# Editing a minibinder against a fungal short-chain oxidoreductase

Target, a short-chain oxidoreductase from leotiomyceta (possibly a single domain of it): MASLDAPKTILETTLKEFQTDKIDILVNNAGLGGNAPLEEVTVEDYDRLMTVNVRAVLFMTQAVLPHINRGGRIVNLSSISSRGGYSTQSVYAASKAAVEGLTRVWATELGHKYGVTVNCVNPGPVDTDMYRAAGPVHLARMEEQNKKVPAEPRCGTEQDVADIVVFLCEERSRWVTGDTVCANGGMVYT

Starting design, a 64-residue minibinder: MTQEAVRRLVARALFGDDLDPLPRDAERDPSLRVKRIGGFVAIAVRPPDGRLMLIVPPEDSRRR

Co-folded model of the target and the binder:
């Protein structure tokens, strides 16, 4: 996280590149990971994760807000970690739960004022290049976990999650706001 | 650009470690722009309905 000027710079450059003063959709995909047993959590790890996963989301949204069109969408990415209770994820889980909390407040506060909906998508493990590069032992453990996924015995694809994000950006999702959509195959429920 | 191509680009913007090169369908649509913005990694996509979507990737910007 370089500076408090990053949200303004990102916004101004986007408006310039697209020759507009308006944005329709903001997707906050902040997600810095970090694992430590509780007894090993440091102040530095706490600050780093909260700055990227929570503070950056808040101020990016604040910066976009004066430029968002009525009928717009804000979609935030959280994680099954916010609800699941997974070992070594104290700060990461707290940060992602905070994003789900911000989503509810913003849906209430901004709905009438800006004509927007504000939602979270809560994914589980996703079959990415990073996931596949984790090595045979880790992949074997994930395959055992995957057998328990209610929707299908697999982790999610990138497209499984992206399709839900896109749905929440479409006009037909207009009656969903303040919600956390659990796009994780049923690994966690709200 | 097709709805399917927009969904694929969004998947890459959310989860891809490297947005270069763009998917071939996205490279052929002049209304679709993915940019590094303001010294940080961010993605701006204009979907087929003319709406401007800003996708802000993780601040763990290992790519510029």
């Amino acid at each position: 996280m370089a500076s408090l000027d990053a949200p303004k710079t990102i916004l101004e450059t986007t408006l310039k590149e697209f020759q507009t003063d308006k944005i329709d959709i903001l997707v906050n995909n902040a997600g810095l990971g970090g694992n430590a047993p509780l007894e090993e959590v440091t102040v530095e790890d706490y600050d780093r994760l909260m700055t990227v996963n929570v503070r950056a989301v808040l101020f990016m949204t604040q910066a976009v807000l004066p430029h968002i069109n009525r009928g717009g969408r804000i979609v935030n990415l959280s994680s099954i970690s916010s609800r699941g209770g997974y070992s070594t994820q104290s700060v990461y889980a707290a940060s992602k739960a905070a994003v789900e909390g911000l989503t509810r407040v913003w849906a209430t506060e901004l709905g009438h004022k800006y004509g927007v909906t504000v939602n979270c998508v809560n994914p589980g493990p996703v079959d990415t290049d990073m996931y596949r590069a984790a090595g045979p032992v880790h992949l074997a453990r994930m395959e055992e976990q995957n057998k328990k996924v209610p929707a299908e015995p697999r982790c999610g694809t990138e497209q499984d999650v992206a399709d839900i994000v896109v749905f929440l950006c479409e006009e037909r999702s207009r009656w969903v706001t303040g919600d956390t959509v659990c796009a994780n195959g049923g690994m966690v429920y709200t | 650009m097709t709805q399917e191509a927009v969904r694929r680009l969004v998947a890459r913007a959310l989860f891809g470690d490297d947005l270069d090169p763009l998917p071939r369908d996205a490279e052929r649509d002049p209304s679709l722009r993915v940019k590094r913005i303001g010294g940080f990694v961010a993605i701006a996509v204009r979907p087929p309905d003319g709406r401007l979507m800003l996708i802000v990737p993780p601040e763990d910007s290992r790519r510029r």

The site centred on the target strand from I25 to N28, which paired backbone to backbone with the binder's third strand. On one side, the binder's first helix lay against the target helix bearing E158, A162 and V166. On the other, its first two strands covered the target helix bearing I10, T13 and F18.

Nothing was measured: every structure and outcome here came from a predictive model. Each variant was built on, and compared with, the best design so far, called the reference. All edits were to the binder.

## Variant 1: F15→H, D17→L, L52→H, M53→L

F15, in the first helix, rested against target V126, T128, E158 and V161, while loop residue D17 had no steady partner. In the third strand, L52 touched target F18 and I23, and M53 touched target I25 and V27.

The combination was predicted to be harmful and was dropped. H15, H52 and L53 lost target V161, I23 and V27 respectively; H52 gained target T20, and L17 only grazed the target. Thinner hydrophobic contact may explain the result, though no edit was isolated.

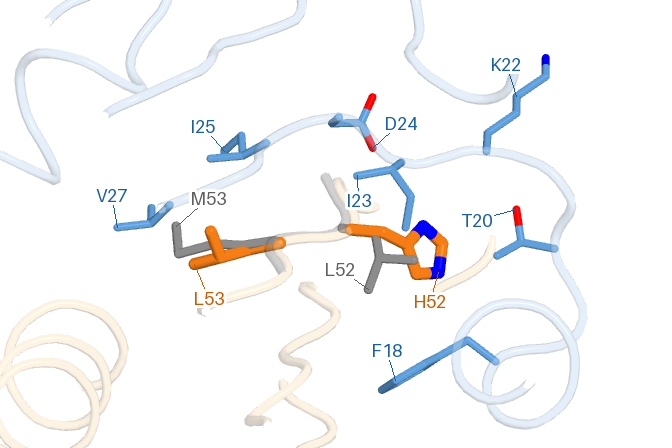
L52→H and M53→L beside target F18, I23, I25 and V27, with old side chains in gray, new ones in orange and target residues in blue. Each close-up shows one of several predicted models, with close polar atoms joined by dashes; some don't hold up in repeat predictions, and the text doesn't count them.

## Variant 2: A13→H, F15→N, G38→H, L54→F

Helix residue A13 grazed target N29, loop residue G38 grazed target T13, and F15 covered the patch around target V126. In the third strand, L54 sat among target I10, I23 and L26.

This variant was expected to be a much weaker binder and was discarded. N15 lost target V126 and V161, and both histidines made only faint contact. F54 gave up target L26 but reached target T14 and M60. Lost packing at 15 or a poorly fitting ring at 54 could have contributed.

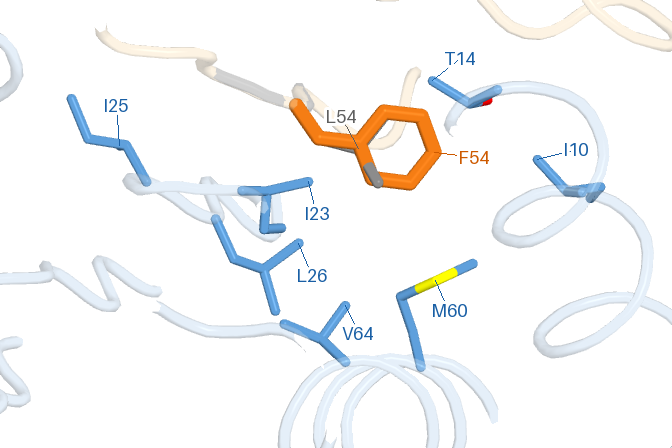
L54→F among target I10, T14, I23, L26 and M60.

## Variant 3: F15→R

The ring of F15 lay between nonpolar target V126 and V161 and the more polar T128 and E158.

The edit was predicted to be very helpful, and the variant became the reference. R15 left the valines but formed salt bridges with target D129 and E158. Nearby, binder A13 gained a backbone hydrogen bond to target N29. A long, positive side chain probably suited this acidic patch better than a ring, offering a charge pairing that asparagine and a mostly neutral histidine could not.

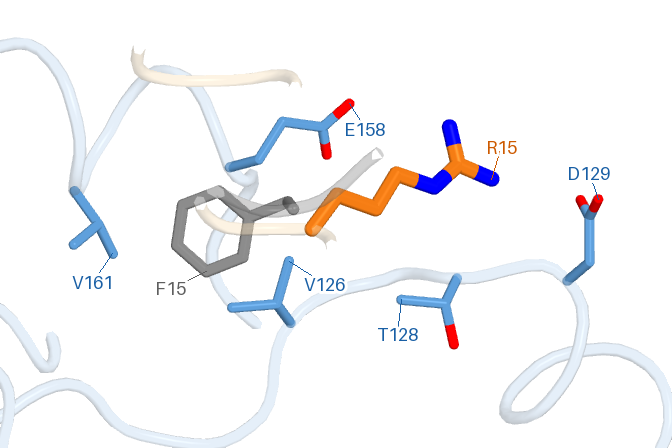
F15→R with target V126, T128, D129, E158 and V161.

## Variant 4: F40→V, P58→V

F40, in the second strand, touched target A2, A6, I10, V52 and A56. P58, at the end of the third, touched target A30.

A weaker binder was expected, so the reference stood. V58 kept the proline's contact, but V40 reached only target M1, and binder R15 lost its bridge to target D129. Valine was probably too small for the hydrophobic space the ring had filled.

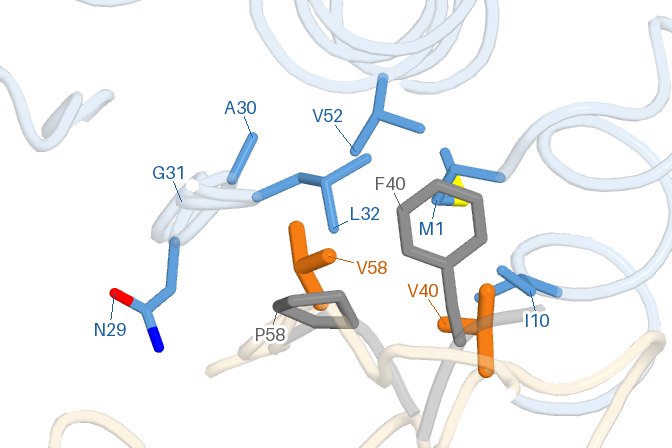
F40→V and P58→V near target M1, I10, A30 and V52.

## Variant 5: I55→Y

I55, in the third strand, lay against target V27.

Tyrosine was predicted to be very harmful and was rejected. It kept that contact and hydrogen-bonded to target N29, but the bond from binder A13 to that residue disappeared, as did a salt bridge from binder R33 to target E17. The larger ring may have disturbed how the binder sat, at a cost its new bond could not repay.

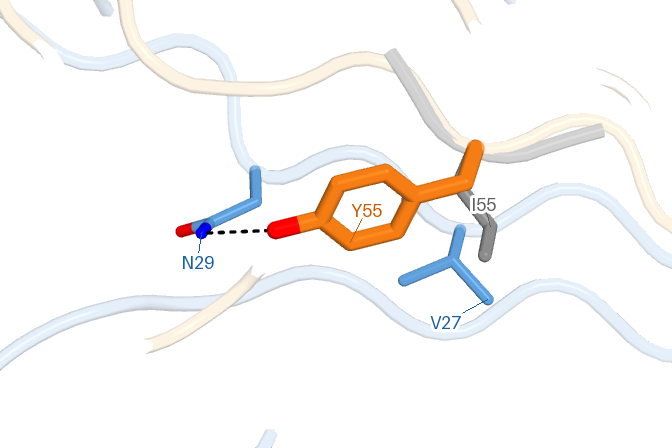
I55→Y beside target V27 and N29.

## Variant 6: R7→D, P57→V

R7, in the first helix, touched target V166 and made a backbone hydrogen bond with target Q159. P57, in the third strand, rested on target N29.

The pair was expected to give a stronger binder and was carried forward. D7 kept only the contact with target V166, V57 merely brushed target N29, and binder V56 gained target I10. These contacts did not clearly explain the gain.

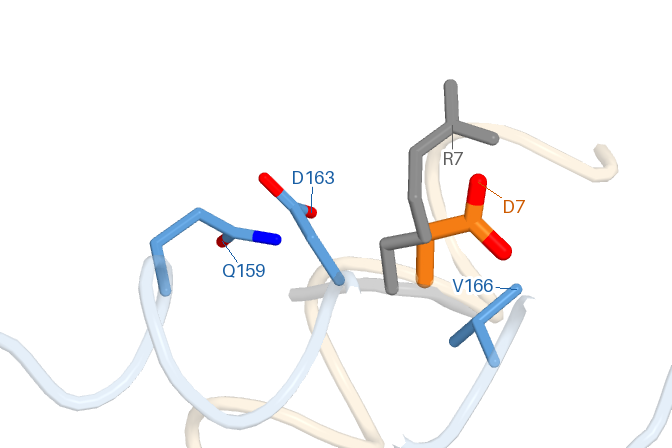
R7→D near target Q159, D163 and V166.

## Variant 7: P23→F, K35→R, G38→Q, P47→V

P23, in the second helix, and P47, in the second strand, had no steady target contact. K35, in the first strand, formed a salt bridge with target E17, and G38 made a backbone hydrogen bond with target S3.

Together the edits were predicted to be helpful, and all entered the reference. R35 kept the bridge, while F23 and V47 stayed clear of the target. Q38 lay against target S3 and A6 and hydrogen-bonded to target T9 and the A6 backbone. These additions may have helped, but effects on the binder's own fold were also possible.

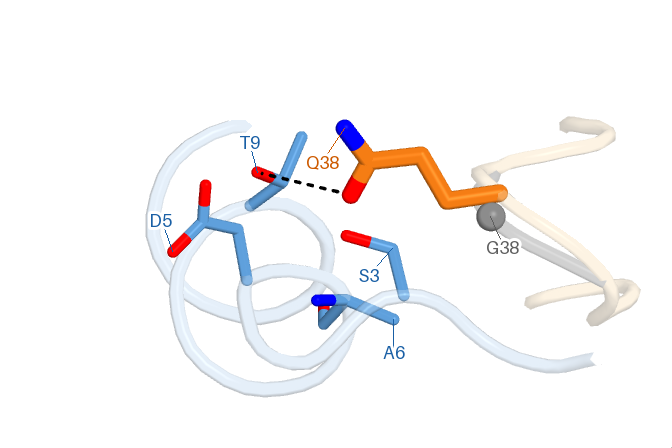
G38→Q with target S3, D5, A6 and T9.

## Variant 8: R35→E

R35 lay against target E17 and paired with its charge.

Reversing the charge was predicted to be harmless, and without a gain the reference stayed. E35 still touched target E17, now like charge against like. The bridge evidently mattered little, perhaps because water screened it.

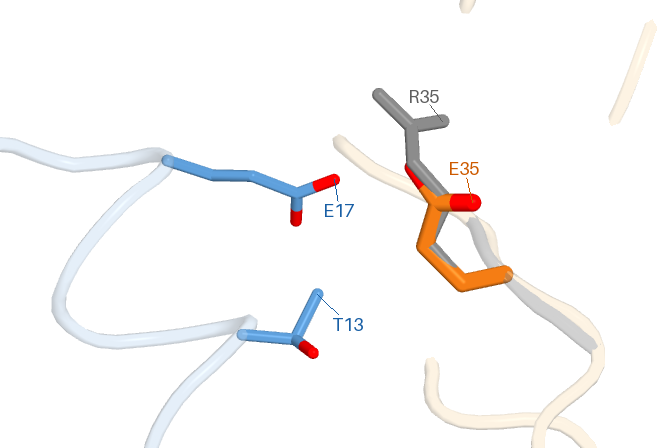
R35→E beside target T13 and E17.

## Variant 9: I37→L, R62→S

I37, in the first strand, touched target T9, I10 and T13. R62, in the tail, sat near the like charge of target R48.

Predicted binding was about the same, and neither edit was kept. L37 preserved the packing, as might be expected of an isomer, and S62 had no steady partner. Removing the apparent repulsion brought no evident benefit.

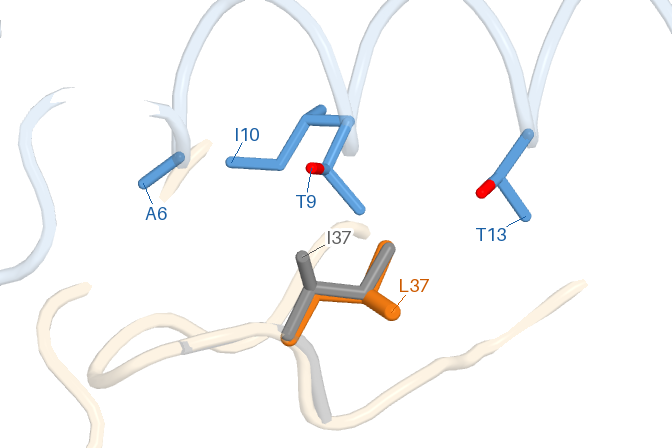
I37→L against target T9, I10 and T13.

## Variant 10: R15→N, R51→W, M53→F, V56→Y

R15 bridged target D129 and E158. In the third strand, R51 lay on target D24 and I25 and hydrogen-bonded to the target C169 backbone, M53 touched target I25, and V56 touched target I10 and M60.

The result was expected to be a far weaker binder and was set aside. N15 traded the salt bridges for a hydrogen bond to target E158, and W51 lost the bond to target C169. F53 gained contact with that cysteine, while Y56 bonded to target N28 but lost backbone pairing with target V27. Given variant 3, the missing charge at 15 was a likely contributor.

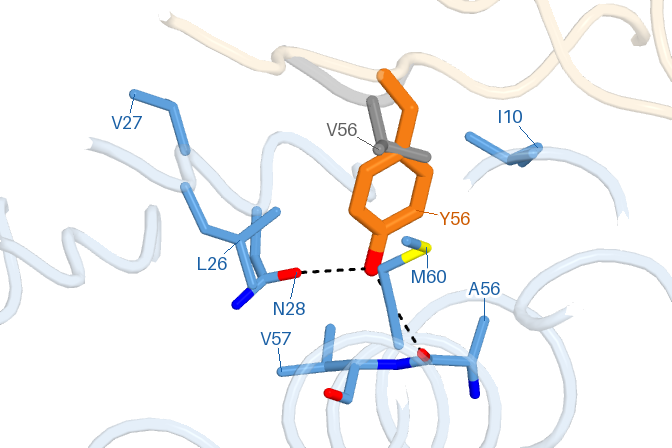
V56→Y among target I10, L26, V27, N28 and M60.

## Variant 11: R46→M

R46, in the second strand, leaned on target F18.

Methionine was predicted to be harmless but no improvement, and was not adopted. It touched the same ring, suggesting that a long side chain sufficed, charged or not.

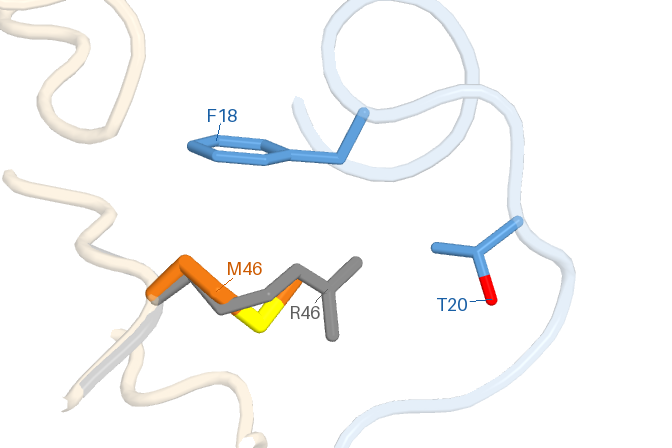
R46→M near target F18 and T20.

## Variant 12: S31→W

S31, in the first strand, only skimmed target F18.

The prediction hardly moved, nor did the reference change. Tryptophan also just skimmed the ring, so its bulk apparently found nothing to fill.

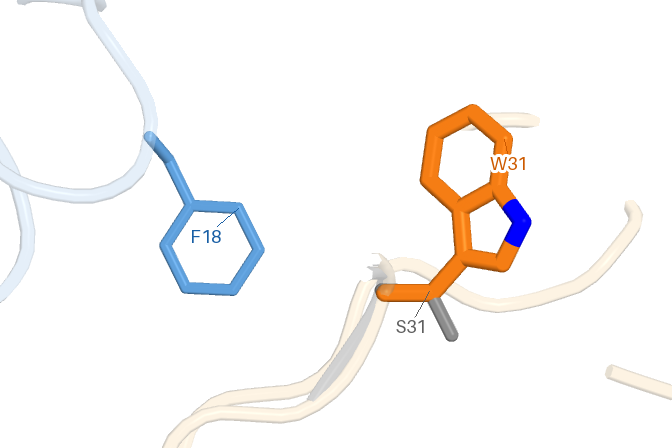
S31→W beside target F18.

## Variant 13: A13→G, M53→Y, P58→N, E59→D

A13 made its backbone bond to target N29, M53 touched target I25, and P58 touched target A30 and V52. E59, in the tail, grazed target M1.

These edits were predicted to be harmful and were left behind. G13 kept the bond, Y53 added target C169, and D59 had no steady partner. N58 exchanged target V52 for a hydrogen bond to the target G31 backbone. Binder A11 and L14 also lost some packing, so glycine may have loosened the helix, although it was not tested alone.

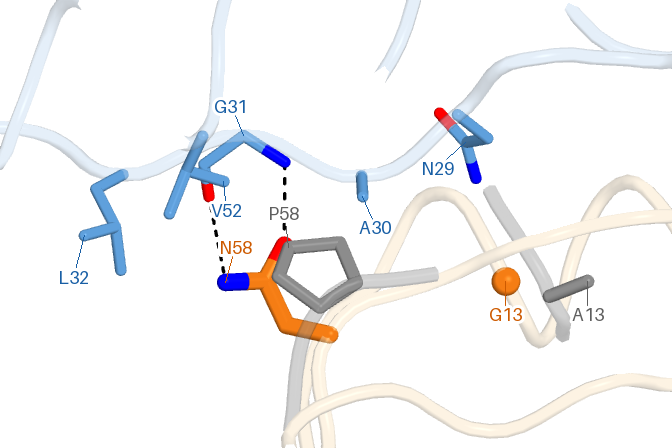
P58→N and A13→G near target N29, A30, G31 and V52.

## Variant 14: V10→I, Q38→D

V10, in the first helix, touched target A162, V165 and V166. Q38 hydrogen-bonded to target A6 and T9.

The pair was predicted to be harmless, leaving the reference in place. Isoleucine lost target V166, and D38 kept its packing but not the hydrogen bonds. Those bonds therefore seemed dispensable, which cautioned against crediting them for variant 7.

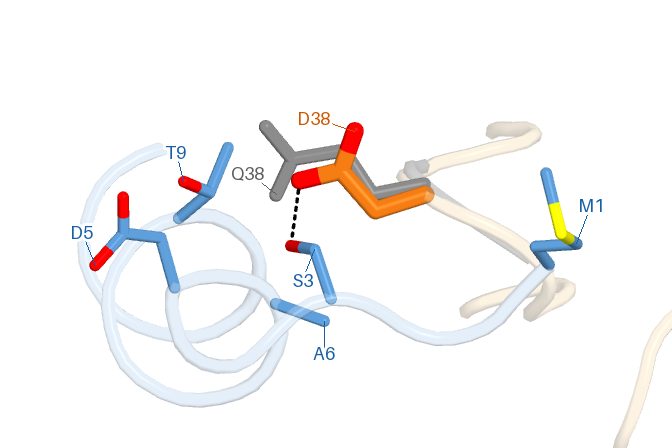
Q38→D with target S3, D5, A6 and T9.

## Variant 15: S31→V, Q38→I, R46→M, R51→T

S31 and R46 flanked target F18, Q38 bonded to target A6 and T9, and R51 reached the target C169 backbone.

A much weaker binder was expected, and the edits were dropped. V31 and M46 kept their predecessors' contacts, I38 packed from target S3 to T9 without hydrogen bonds, and T51 lost the bond to target C169. Since other edits at 31 and 38, and the same edit at 46, had been tolerated, suspicion fell on losing R51, though isoleucine at 38 could not be excluded.

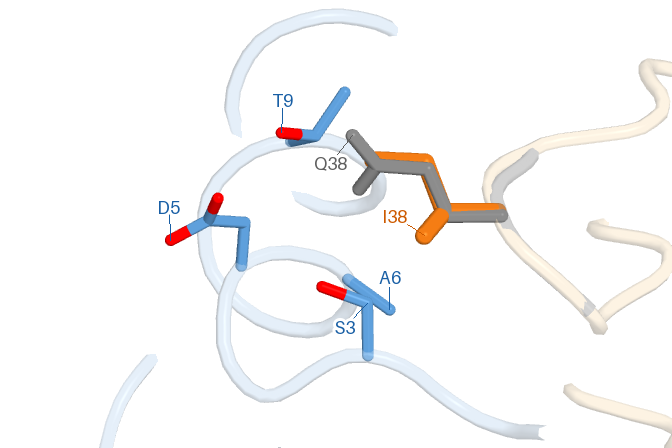
Q38→I against target S3, D5, A6 and T9.

## Variant 16: A11→F, A13→E

In the first helix, A11 sat against target E158 and Q159, and A13 bonded to target N29.

This pair was predicted to be very harmful and was discarded. F11 reached toward target L77, P123, V161 and A162, while E13 lost the bond and lay near acidic target E158. Binder L14 lost packing, and binder R15 lost its bridge to target D129. Added bulk and negative charge may have shifted the helix.

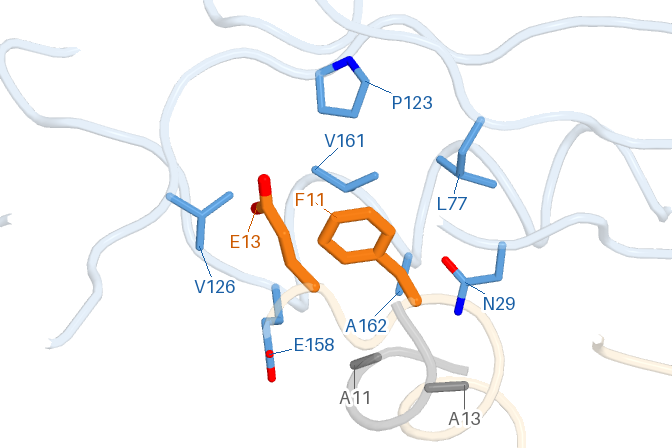
A11→F and A13→E among target N29, L77, P123, E158 and V161.

## Variant 17: D7→G, I37→L

D7 by now only brushed target Q159, A162 and V166, while I37 touched target T9, I10 and T13.

The edits were predicted to be harmless and were not retained. G7 made the same faint contacts, and L37 kept target I10 and T13. The aspartate side chain thus appeared to contribute little.

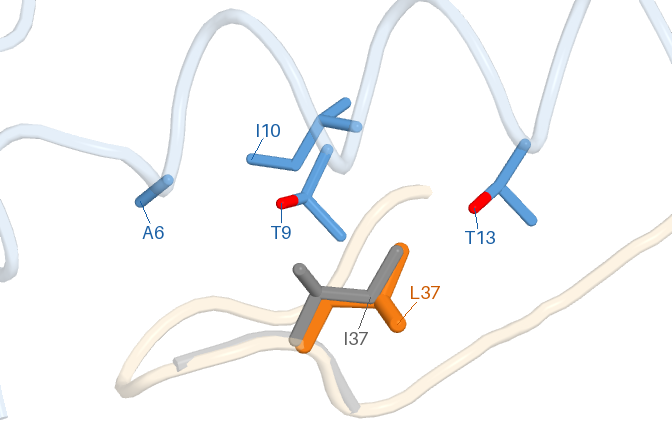
I37→L near target T9, I10 and T13.

## Variant 18: L54→M, V56→Y, E59→Y, R62→P

L54 touched target I10 and L26, and V56 touched target I10 and M60. In the tail, E59 grazed target M1 and R62 lay near target R48.

The variant was expected to bind about as well as the reference, which was kept. M54 preserved its backbone pairing and reached target L11, T14, I23 and V64. Y56 lost its backbone pairing but bonded to target N28, and neither new tail residue made steady contact. Tyrosine at 56 could therefore be accommodated, perhaps helped by flexible methionine, and was unlikely to explain variant 10 alone.

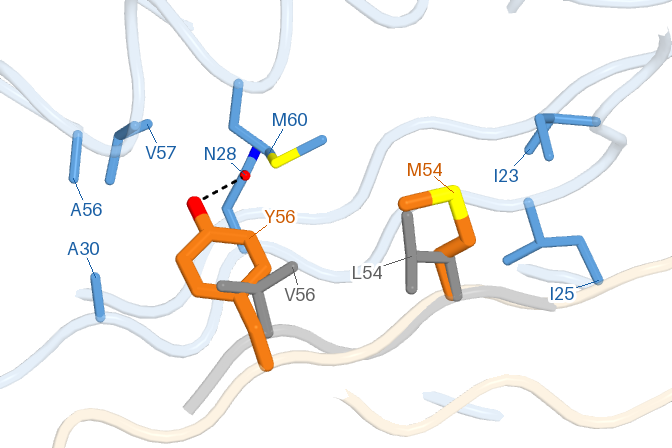
L54→M and V56→Y among target I23, N28, A30 and M60.

## The final design

Variant 7 was the overall best, carrying R7→D, F15→R, P23→F, K35→R, G38→Q, P47→V and P57→V. It was expected to be a much stronger binder than the start, and its interface was predicted with confidence.

Final sequence: MTQEAVDRLVARALRGDDLDPLFRDAERDPSLRVRRIQGFVAIAVRVPDGRLMLIVVPEDSRRR

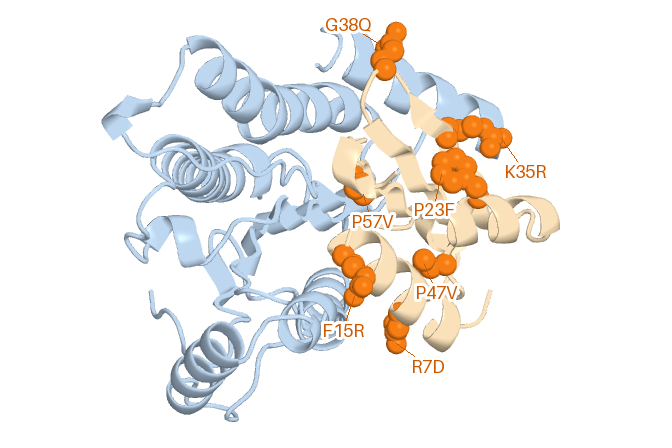
The final complex, with the target in pale blue, the binder in pale orange and side chains that differ from the start as orange spheres.

## What the predictions favored for this target

The clearest preference was for arginine at binder position 15, facing target D129 and E158. Along the same helix, the predictions favored aliphatic residues at 10 and 14 against target A162 and V165, and alanine at 11 and 13, whose replacements appeared only in losing combinations.

They also favored a third strand paired with target D24 to N29, with compact isoleucine at 55 and leucine or methionine at 54. The binder's R51, L52, M53, P58 and large hydrophobic F40 looked worth keeping, though each was edited only alongside others. Binder positions 7, 31, 35, 37, 46 and 62 tolerated the substitutions in the neutral variants.

The predictions argued against losing the positive charge at 15, placing tyrosine at 55, and probably shrinking 40 or crowding 11 and 13. A new hydrogen bond or a larger side chain was no guarantee of better predicted binding, especially when neighbouring contacts were lost with it.